Interviewer: The target is glycine cleavage system H protein from Pentapetalae, a group of flowering plants, and the sequence may be one domain of it: MALRLFASRAASRLGISLLPRSYATVVGDLKYTDSHEWVKVEGNSATIGITDHAQEHLGDVVYVELPEEGAAVSQGTAFGAVESVKASSDVNSPISGTVTEVNNEVGDSPGLVNSSPYEKGWIIKVDLSSSDELNSLMDADKYSKFCEEEDAKH
The starting binder is a nanobody of 121 residues: QVQLQESGGGLVQAGGSLRLSCTYSGQGFIILLMGWFRQAPGKERETVATIMMKSGATQYADAVKGRFTISRDNAKDTVYLEMNSLKPEDTAVYYCASVIRPLGQPVQFNWGQGTQVTVSS

In silico complex, binder last:
């Protein structure tokens, strides 16, 4: 986190001692996995990507492995991968369903995963097969705690 | 397994040009991406330029945009980095790397041995 630039708020003043070690953006209306994927559900359609925390720890992303449209994905099972100079990481699906869209812009410009993880950096959209799976995912508060605990171990 | 052979490094004066080459070979995989990466003394390895082998889409680090060009020659199984308007800050070991999909296996990242580029003022 100390190496991460907080763009429009780059100042880490003593008066702002509330800033945690792993200050990554967490979006309040999403669900999260312990492998650092997010999902946004709109009706029966789910949009999936990796979190700001994940992209920060990966560093510069150079390649994103995308599935084919129409592929089946299962909760907790890898559907793709993110390759960076530092590391390779599977991208696990938060939910089960059928892939309806892949983000080809991320395929051509993998750095969108770094610069826009929750907006332009989405990876796939899925037609859900089971909404009950969402109940096992973390909300924003739980995910923030999980990240703090994970980072404290380093 | 993919074999990567870099060449073309050397010593050049600031403002000069070099062309790096990376010949790739081997069987049993599809090459998804080729790229050039660099590591200066005391710094982490960083992306310089990449090319998606199917689409031809290229990406460049901000520090090299407009000065460096990545290209490929599929007939020669070679990827090039044309480096123009070189600066002392470009001094580094330059690595060719590939992202491949071996038949029936996960995607793999493979590095070349590196070639030294030194830019003197």
């Amino acid at each position: 986190m100390a190496l991460r630039l907080f763009a429009s708020r780059a100042a880490s003043r003593l008066g702002i001692s509330l800033l945690p070690r792993s200050y990554a953006t967490v979006v309040g209306d999403l669900k999260y996995t312990d492998s650092h994927e997010w999902v946004k559900v709109e009706g029966n359609s789910a949009t999936i990507g990796i979190t700001d925390h994940a992209q920060e720890h990966l560093g510069d992303v150079v390649y994103v492995e995308l599935p084919e449209e129409g592929a089946a994905v299962s909760q907790g099972t890898a559907f793709g991968a993110v390759e960076s100079v530092k590391a390779s990481s599977d991208v696990n699906s938060p939910i089960s369903g059928t892939v309806t869209e892949v983000n080809n812009e991320v395929g051509d410009s993998p750095g969108l995963v770094n610069s826009s993880p929750y907006e332009k950096g989405w990876i796939i959209k899925v037609d859900l097969s089971s909404s009950d799976e969402l109940n096992s995912l973390m909300d924003a508060d739980k995910y923030s705690k999980f990240c703090e605990e994970e980072d404290a171990k380093h | 397994q993919v074999q990567l052979q870099e060449s073309g490094g050397g010593l050049v004066q600031a403002g000069g040009s070099l062309r790096l080459s990376c010949t790739y070979s081997g069987q049993g995989f599809i090459i998804l991406l080729m790229g050039w990466f660099r590591q200066a003394p005391g710094k982490e390895r960083e992306t310089v330029a990449t090319i998606m082998m199917k689409s031809g889409a290229t990406q460049y680090a901000d520090a090299v945009k407009g000065r460096f060009t990545i290209s490929r020659d599929n007939a020669k199984d070679t990827v090039y980095l044309e480096m123009n308007s070189l600066k002392p800050e470009d001094t580094a070991v330059y690595y060719c790397a590939s992202v491949i999909r071996p038949l029936g296996q996960p995607v793999q990242f493979n590095w070349g041995q590196g070639t030294q580029v030194t830019v003197s003022s």
Where on the target does it sit, and how firm is the evidence?

Designer: Nothing here is measured. The structures are computed, and each verdict on binding reflects how a structure prediction model rates that variant's interface. Both chains are numbered straight along the sequence, not by an antibody scheme.

The site on the target has a greasy, aromatic centre, Val62 and Tyr63, on a strand that also carries Glu65. Glu83 and Ser84 lie on another strand, with Val85 in the loop beyond. At the edge are Asp60 and a stretch from Gly107 to Gly111. In the starting model, the binder's Leu32 and Leu33 in CDR1 and Val99 in CDR3 lie against Tyr63. Met52 in CDR2 touches Tyr63 and Pro110, while Ala57 and Gln59 reach Asp108 and Ser109. In CDR3, Arg101 forms a salt bridge with Glu65, Val107 rests on Glu83 and Phe109 on Val62. Framework Phe37 covers Val62 and Val85.

Interviewer: Step 1 puts lysine in place of Val107, in the binder's CDR3. Rate that change as positive, negative or null for affinity.

Designer: Negative, most likely, and by a large margin, so the parent sequence stays as it is. Val107 rests against the target's Glu83, and the model finds no dependable placement for the lysine. A positive charge ought to suit a glutamate, so the contacts don't explain the loss.

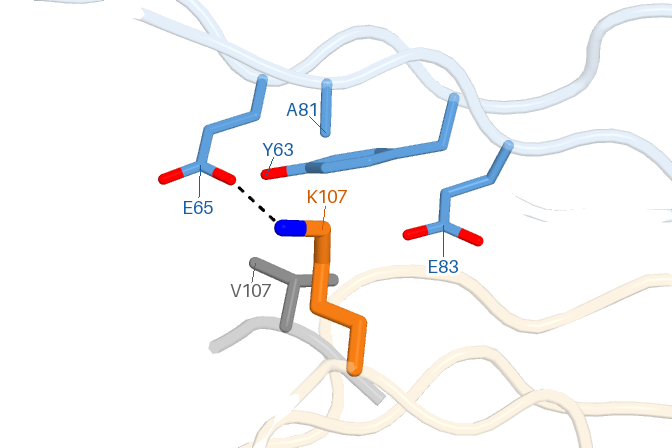
Close-up of lysine in place of Val107, with the old side chain in gray, the new one in orange and the target's Tyr63, Glu65, Ala81 and Glu83 in blue. Here and below, any dashes link polar atoms that lie close in one sampled model; a bond that most other predictions lack is treated as absent in the text.

Interviewer: Step 2 is lysine in place of Ser55, in CDR2. Does it give the target a stronger partner than the parent sequence?

Designer: No, a weaker one is predicted, and the change is dropped. Ser55 makes only slight contact with the target's Asp108, and the lysine has no reliable position in the model. Opposite charges should attract here, so charge doesn't account for the result. The lysine's greater size may be the difficulty, though that is a guess.

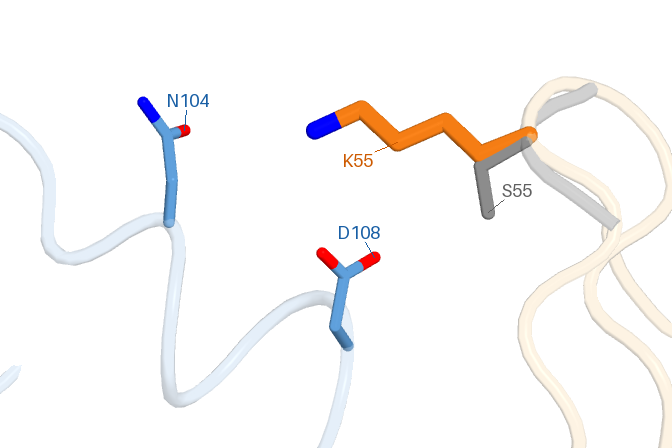
Close-up of lysine in place of Ser55, laid onto the earlier design's pose, with the target's Asn104 and Asp108.

Interviewer: Step 3 is methionine in place of Phe109, in CDR3. Is predicted binding lower or higher afterwards?

Designer: Higher, so Met109 joins the parent sequence. Both side chains lie against the target's Val62, which is reasonable for two hydrophobic residues. What is new lies elsewhere: the backbone of the binder's Thr47 now hydrogen-bonds to the target's Asp60. Perhaps the slimmer methionine lets the binder settle a little differently, but the contacts only hint at that.

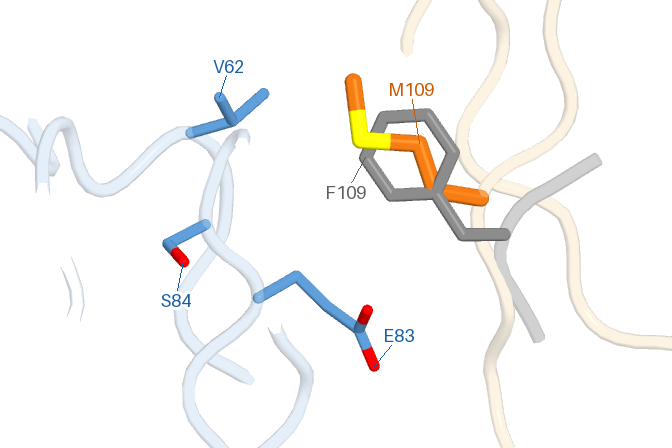
Close-up of methionine in place of Phe109, with the target's Val62, Glu83 and Ser84.

Interviewer: Step 4 is proline in place of Leu32, in CDR1. Is that bad news for binding?

Designer: Yes, predicted binding suffers badly, and Leu32 stays. The leucine lies on the ring of the target's Tyr63, and the proline can't be placed with any confidence. Proline restricts the backbone, so it may disturb the loop that presents this residue.

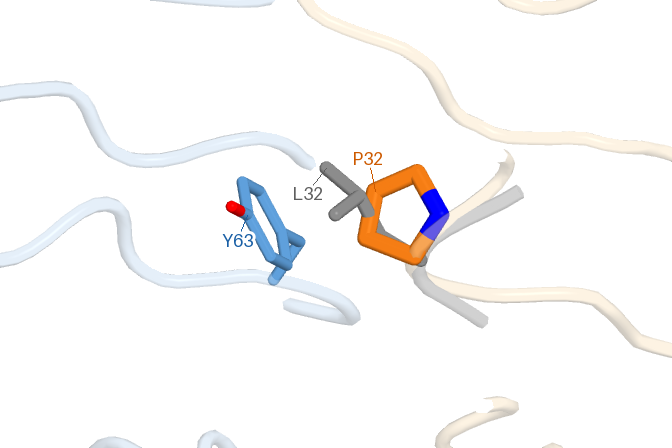
Close-up of proline in place of Leu32, with the target's Tyr63.

Interviewer: Step 5 makes two changes together: alanine in place of Leu33, in CDR1, and serine in place of Val107, in CDR3. Is this variant a poorer binder than the parent sequence?

Designer: No, it is predicted to be a better one, and both changes are carried forward. Leu33 had been lying on the target's Val62 and Tyr63, and Ala33 only grazes them. Val107 had rested on Glu83, whereas Ser107 hydrogen-bonds to both Glu65 and Glu83, a natural role for a small polar residue beside two acids.

CDR2 shifts as well. Met52 exchanges Tyr63 for Asp108, Ser55 gains a hydrogen bond to Asp108, and the hydrogen bond from Gln59 moves from the backbone of Asp108 to that of Gly111. Since the two changes arrive together, neither can claim the gain.

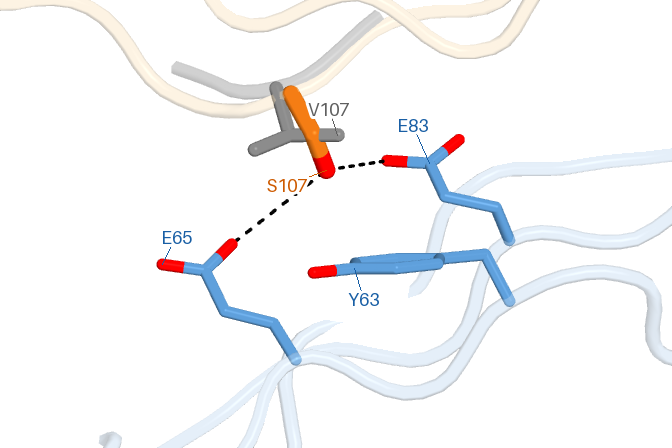
Close-up of serine in place of Val107, with the target's Tyr63, Glu65 and Glu83.

Interviewer: Step 6 is methionine in place of Arg101, in CDR3. Positive, negative or null for affinity?

Designer: Negative, most likely, and heavily so. The arginine is kept. It forms a salt bridge with the target's Glu65, and the methionine has no trustworthy position in the model. Methionine is long but uncharged, so it can't replace that pairing, which is probably what costs the design.

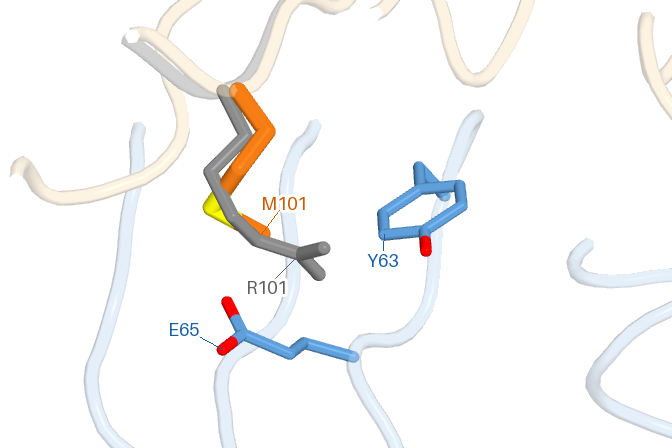
Close-up of methionine in place of Arg101, laid onto the earlier design's pose, with the target's Tyr63 and Glu65.

Interviewer: Step 7 is alanine in place of Thr50, in CDR2. Could that make a stronger partner for the target?

Designer: No, a much weaker one is predicted, and Thr50 remains. The size of the drop is surprising, because Thr50 makes only marginal contact with the target's Val62. The alanine isn't placed confidently either. The contacts don't explain this one.

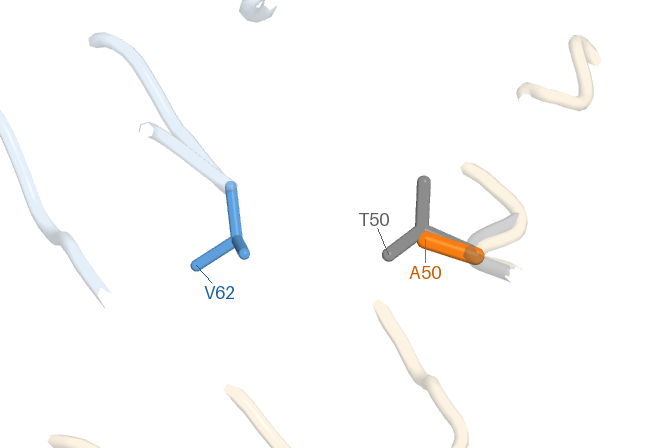
Close-up of alanine in place of Thr50, laid onto the earlier design's pose, with the target's Val62.

Interviewer: Step 8 is phenylalanine in place of Met52, in CDR2. Is predicted binding lower or higher?

Designer: Lower, by a wide margin, so the methionine stays. Met52 lies against the target's Asp108 and Pro110, and the model can't settle where the phenylalanine goes. A bulky, rigid ring may simply fit this spot less well than a flexible chain.

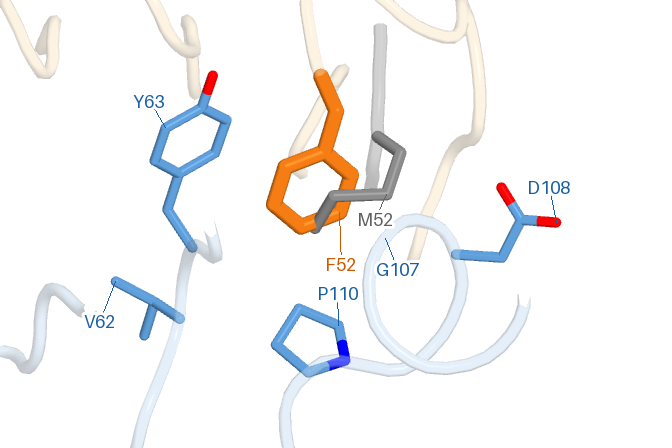
Close-up of phenylalanine in place of Met52, with the target's Val62, Tyr63, Gly107, Asp108 and Pro110.

Interviewer: Step 9 returns to CDR1, with aspartate in place of Leu32. Bad news for binding?

Designer: Yes, very bad news by prediction, and Leu32 is kept again. Yet the local contacts look respectable: the aspartate still touches the target's Tyr63 and adds a hydrogen bond to it. The hydrogen bond from the backbone of Thr47 to the target's Asp60 disappears. The likely trouble is a negative charge replacing a greasy side chain on a surface that already carries several acids.

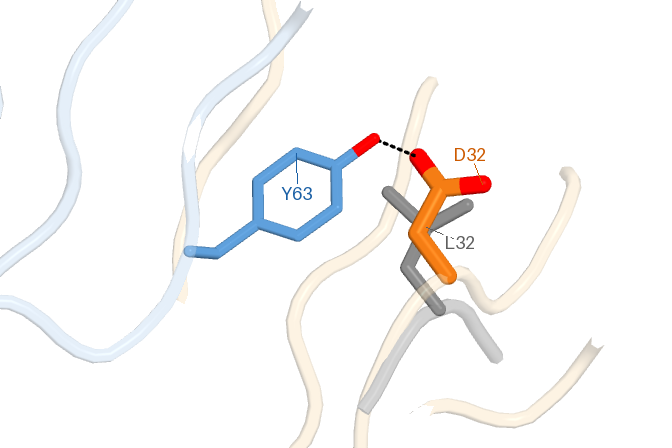
Close-up of aspartate in place of Leu32, with the target's Tyr63.

Interviewer: Step 10 is threonine in place of Arg101, in CDR3. Is that variant a poorer binder than the parent sequence?

Designer: Yes, a far poorer one is predicted, and Arg101 stays put. As with methionine at this position, the salt bridge to the target's Glu65 has no replacement, and the new side chain is not placed reliably. Threonine is polar, but it is short and has no charge to offer the glutamate.

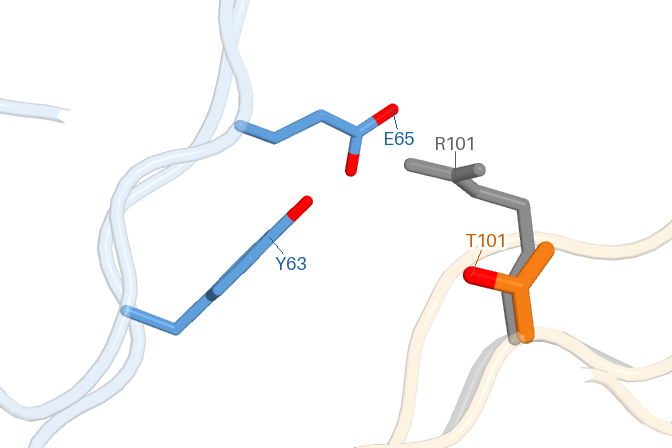
Close-up of threonine in place of Arg101, laid onto the earlier design's pose, with the target's Tyr63 and Glu65.

Interviewer: Step 11 pairs lysine in place of Met52, in CDR2, with valine in place of Ser107, in CDR3. How do you rate the pair for affinity?

Designer: Negative, most likely, and strongly so. Neither change is kept. Lys52 leaves the target's Asp108 and Pro110, lies against Tyr63 and hydrogen-bonds to the backbone of Gly107. Val107 rests on Glu83 but gives up the serine's hydrogen bonds to Glu65 and Glu83. Losing those bonds may well contribute, but the pair can't be split into separate costs.

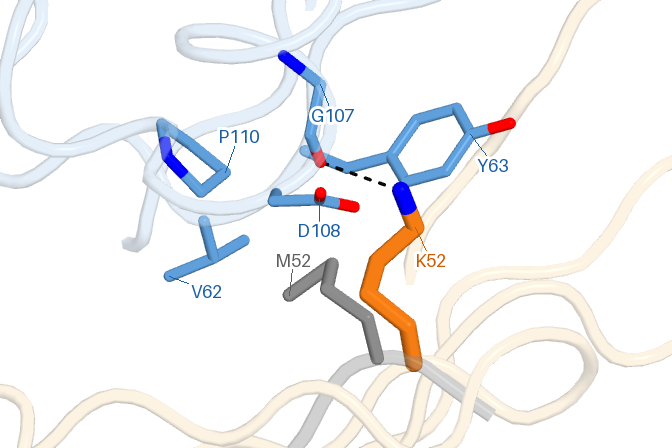
Close-up of lysine in place of Met52, with the target's Val62, Tyr63, Gly107, Asp108 and Pro110.

Interviewer: Step 12 puts two prolines side by side in CDR1, in place of Leu32 and Ala33. Does that give the target a stronger partner?

Designer: No, a much weaker one by prediction, and both changes are discarded. Leu32 lies on the target's Tyr63 and Ala33 brushes Val62 and Tyr63, while neither proline gets a dependable position. Proline in place of Leu32 already does great predicted harm alone, so it may account for much of this. What the second proline adds can't be told.

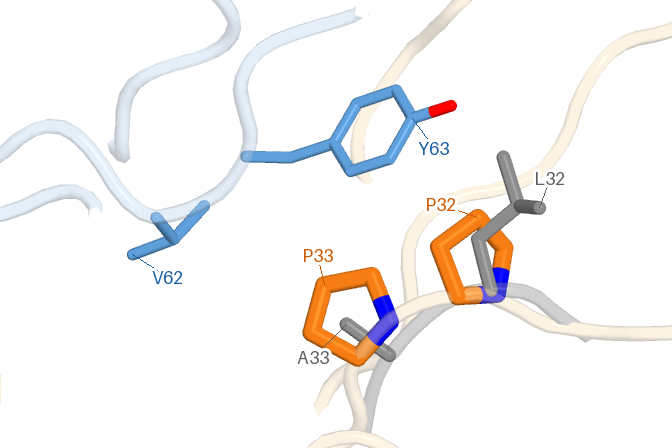
Close-up of proline in place of Leu32 and of Ala33, with the target's Val62 and Tyr63.

Interviewer: Step 13 is glutamine in place of Met52, in CDR2. Lower or higher?

Designer: Higher, and by a large predicted margin, so Gln52 enters the parent sequence. It keeps the methionine's contacts with the target's Asp108 and Pro110 and adds a hydrogen bond to the backbone of Val62. Glutamine is about as long as methionine but polar, which probably explains how it does both.

Around it, Ala33 now lies against Tyr63 and Val99 reaches Glu83. Ser107 loses its hydrogen bond to Glu65 but keeps the one to Glu83.

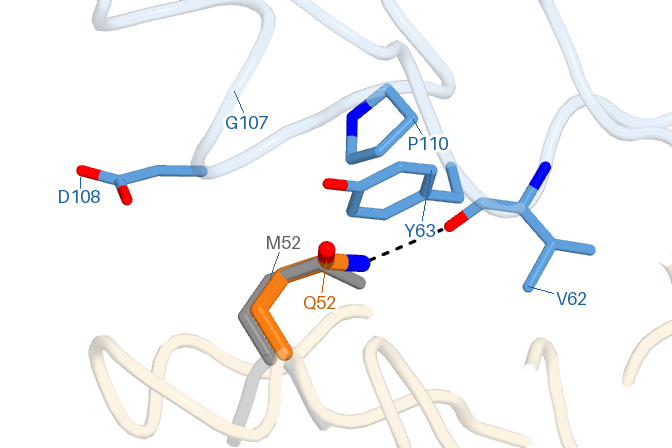
Close-up of glutamine in place of Met52, with the target's Val62, Tyr63, Gly107, Asp108 and Pro110.

Interviewer: Step 14 combines phenylalanine in place of Leu32, in CDR1, with histidine in place of Gln59, in CDR2. Is it bad news?

Designer: Yes, predicted binding is worse, and neither change is carried forward. Phe32 still covers the target's Tyr63. His59 finds no steady partner, whereas Gln59 touches Ser109 and hydrogen-bonds to the backbone of Gly111. Thr50 gains contact with Val62, and Ser107 regains its hydrogen bond to Glu65, but these don't make up the difference. The lost contacts at position 59 are the visible suspect, though the pair isn't separated.

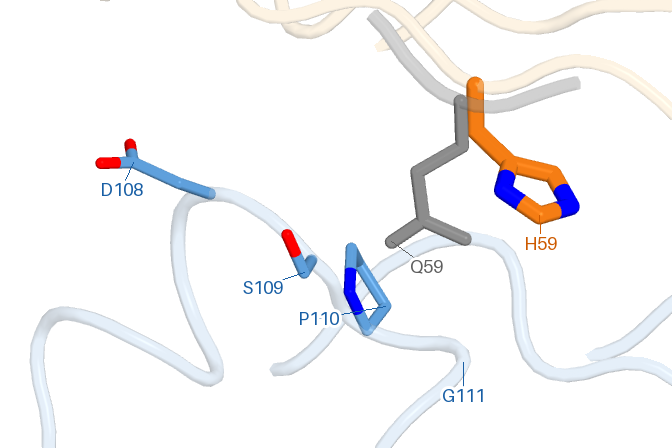
Close-up of histidine in place of Gln59, with the target's Asp108, Ser109, Pro110 and Gly111.

Interviewer: Step 15 stays in CDR1, with phenylalanine in place of Leu32 and asparagine in place of Ala33. A poorer binder than the parent sequence?

Designer: Yes, a far poorer one is predicted, and both changes are rejected. Phe32 again lies on the target's Tyr63. Asn33 gives up Tyr63 for a hydrogen bond to the backbone of Val62. Meanwhile Gln52 loses Pro110, and Ser107 loses its hydrogen bond to Glu83. The new polar side chain may disturb its neighbours, but the two changes can't be judged apart.

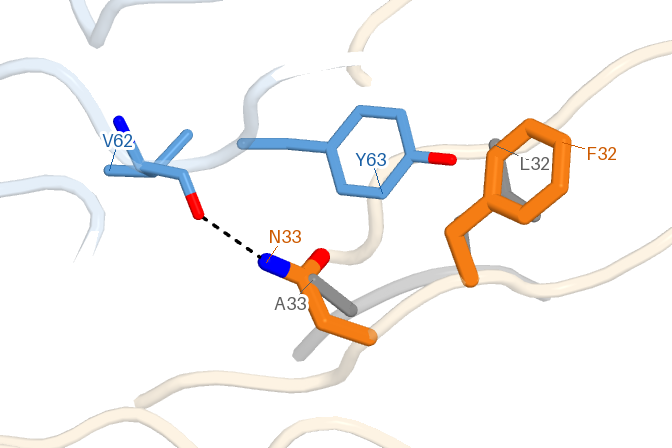
Close-up of phenylalanine in place of Leu32 and asparagine in place of Ala33, with the target's Val62 and Tyr63.

Interviewer: Step 16 is arginine in place of Gln59, in CDR2. Positive, negative or null for affinity?

Designer: Negative, most likely, though not among the steepest falls, and Gln59 stays. The arginine holds on to the target's Ser109, touching it and hydrogen-bonding to it, but the glutamine's hydrogen bond to the backbone of Gly111 is gone. That loss is the plainest candidate for the drop.

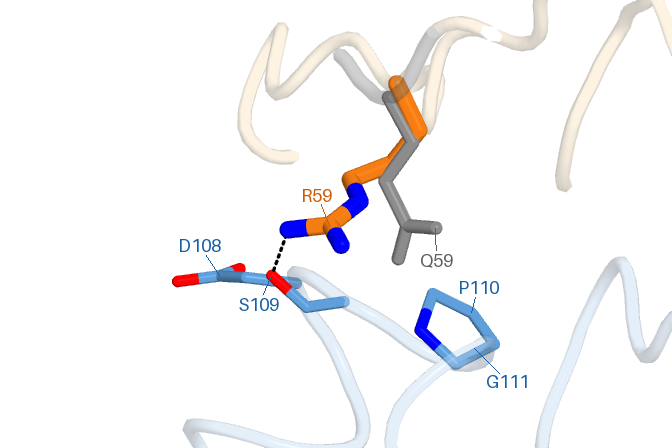
Close-up of arginine in place of Gln59, with the target's Asp108, Ser109, Pro110 and Gly111.

Interviewer: So which sequence comes out best, and how does it compare with the start?

Designer: The best is the parent sequence as it stands after the glutamine change. It carries Ala33, Gln52, Ser107 and Met109, and is predicted to bind far better than the start: QVQLQESGGGLVQAGGSLRLSCTYSGQGFIILAMGWFRQAPGKERETVATIQMKSGATQYADAVKGRFTISRDNAKDTVYLEMNSLKPEDTAVYYCASVIRPLGQPSQMNWGQGTQVTVSS

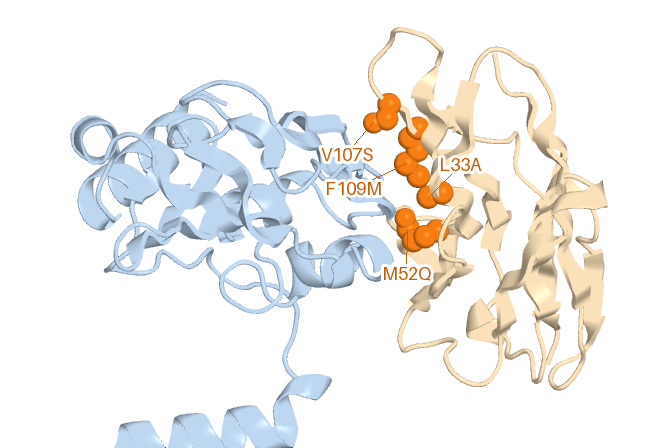
The whole final complex, with the target in pale blue, the binder in pale orange and the side chains that differ from the start as orange spheres.

Interviewer: What, then, does this target want from a binder?

Designer: The predictions favor a greasy contact over the target's Tyr63, ringed by well-chosen polar ones. At position 32 they favor leucine. Proline and aspartate are each costly there, and phenylalanine is tried only alongside other changes, so its own effect stays open. Next to it, alanine serves well at 33, though it arrives together with Ser107.

Arg101 is the clearest charged anchor: it pairs with the target's Glu65, and neither methionine nor threonine stands in for it. At 107, a small polar serine suits the neighbouring glutamates, with the same doubt about shared credit, while lysine fares badly despite its charge. At 109, methionine is preferred to phenylalanine against Val62.

In CDR2, position 52 wants a flexible, uncharged polar chain. Glutamine reaches the backbone of Val62 while staying on Asp108 and Pro110; phenylalanine does poorly, and lysine fails in company with another change. Gln59 is best left to hold Ser109 and Gly111, since arginine weakens predicted binding and histidine does no better as part of a pair. Ser55 and Thr50 are also best left alone, even though their contacts look modest in the models where they are changed.

The things to avoid are proline or a negative charge at 32, the loss of the arginine at 101, and the assumption that a lysine will help wherever the target shows an acid.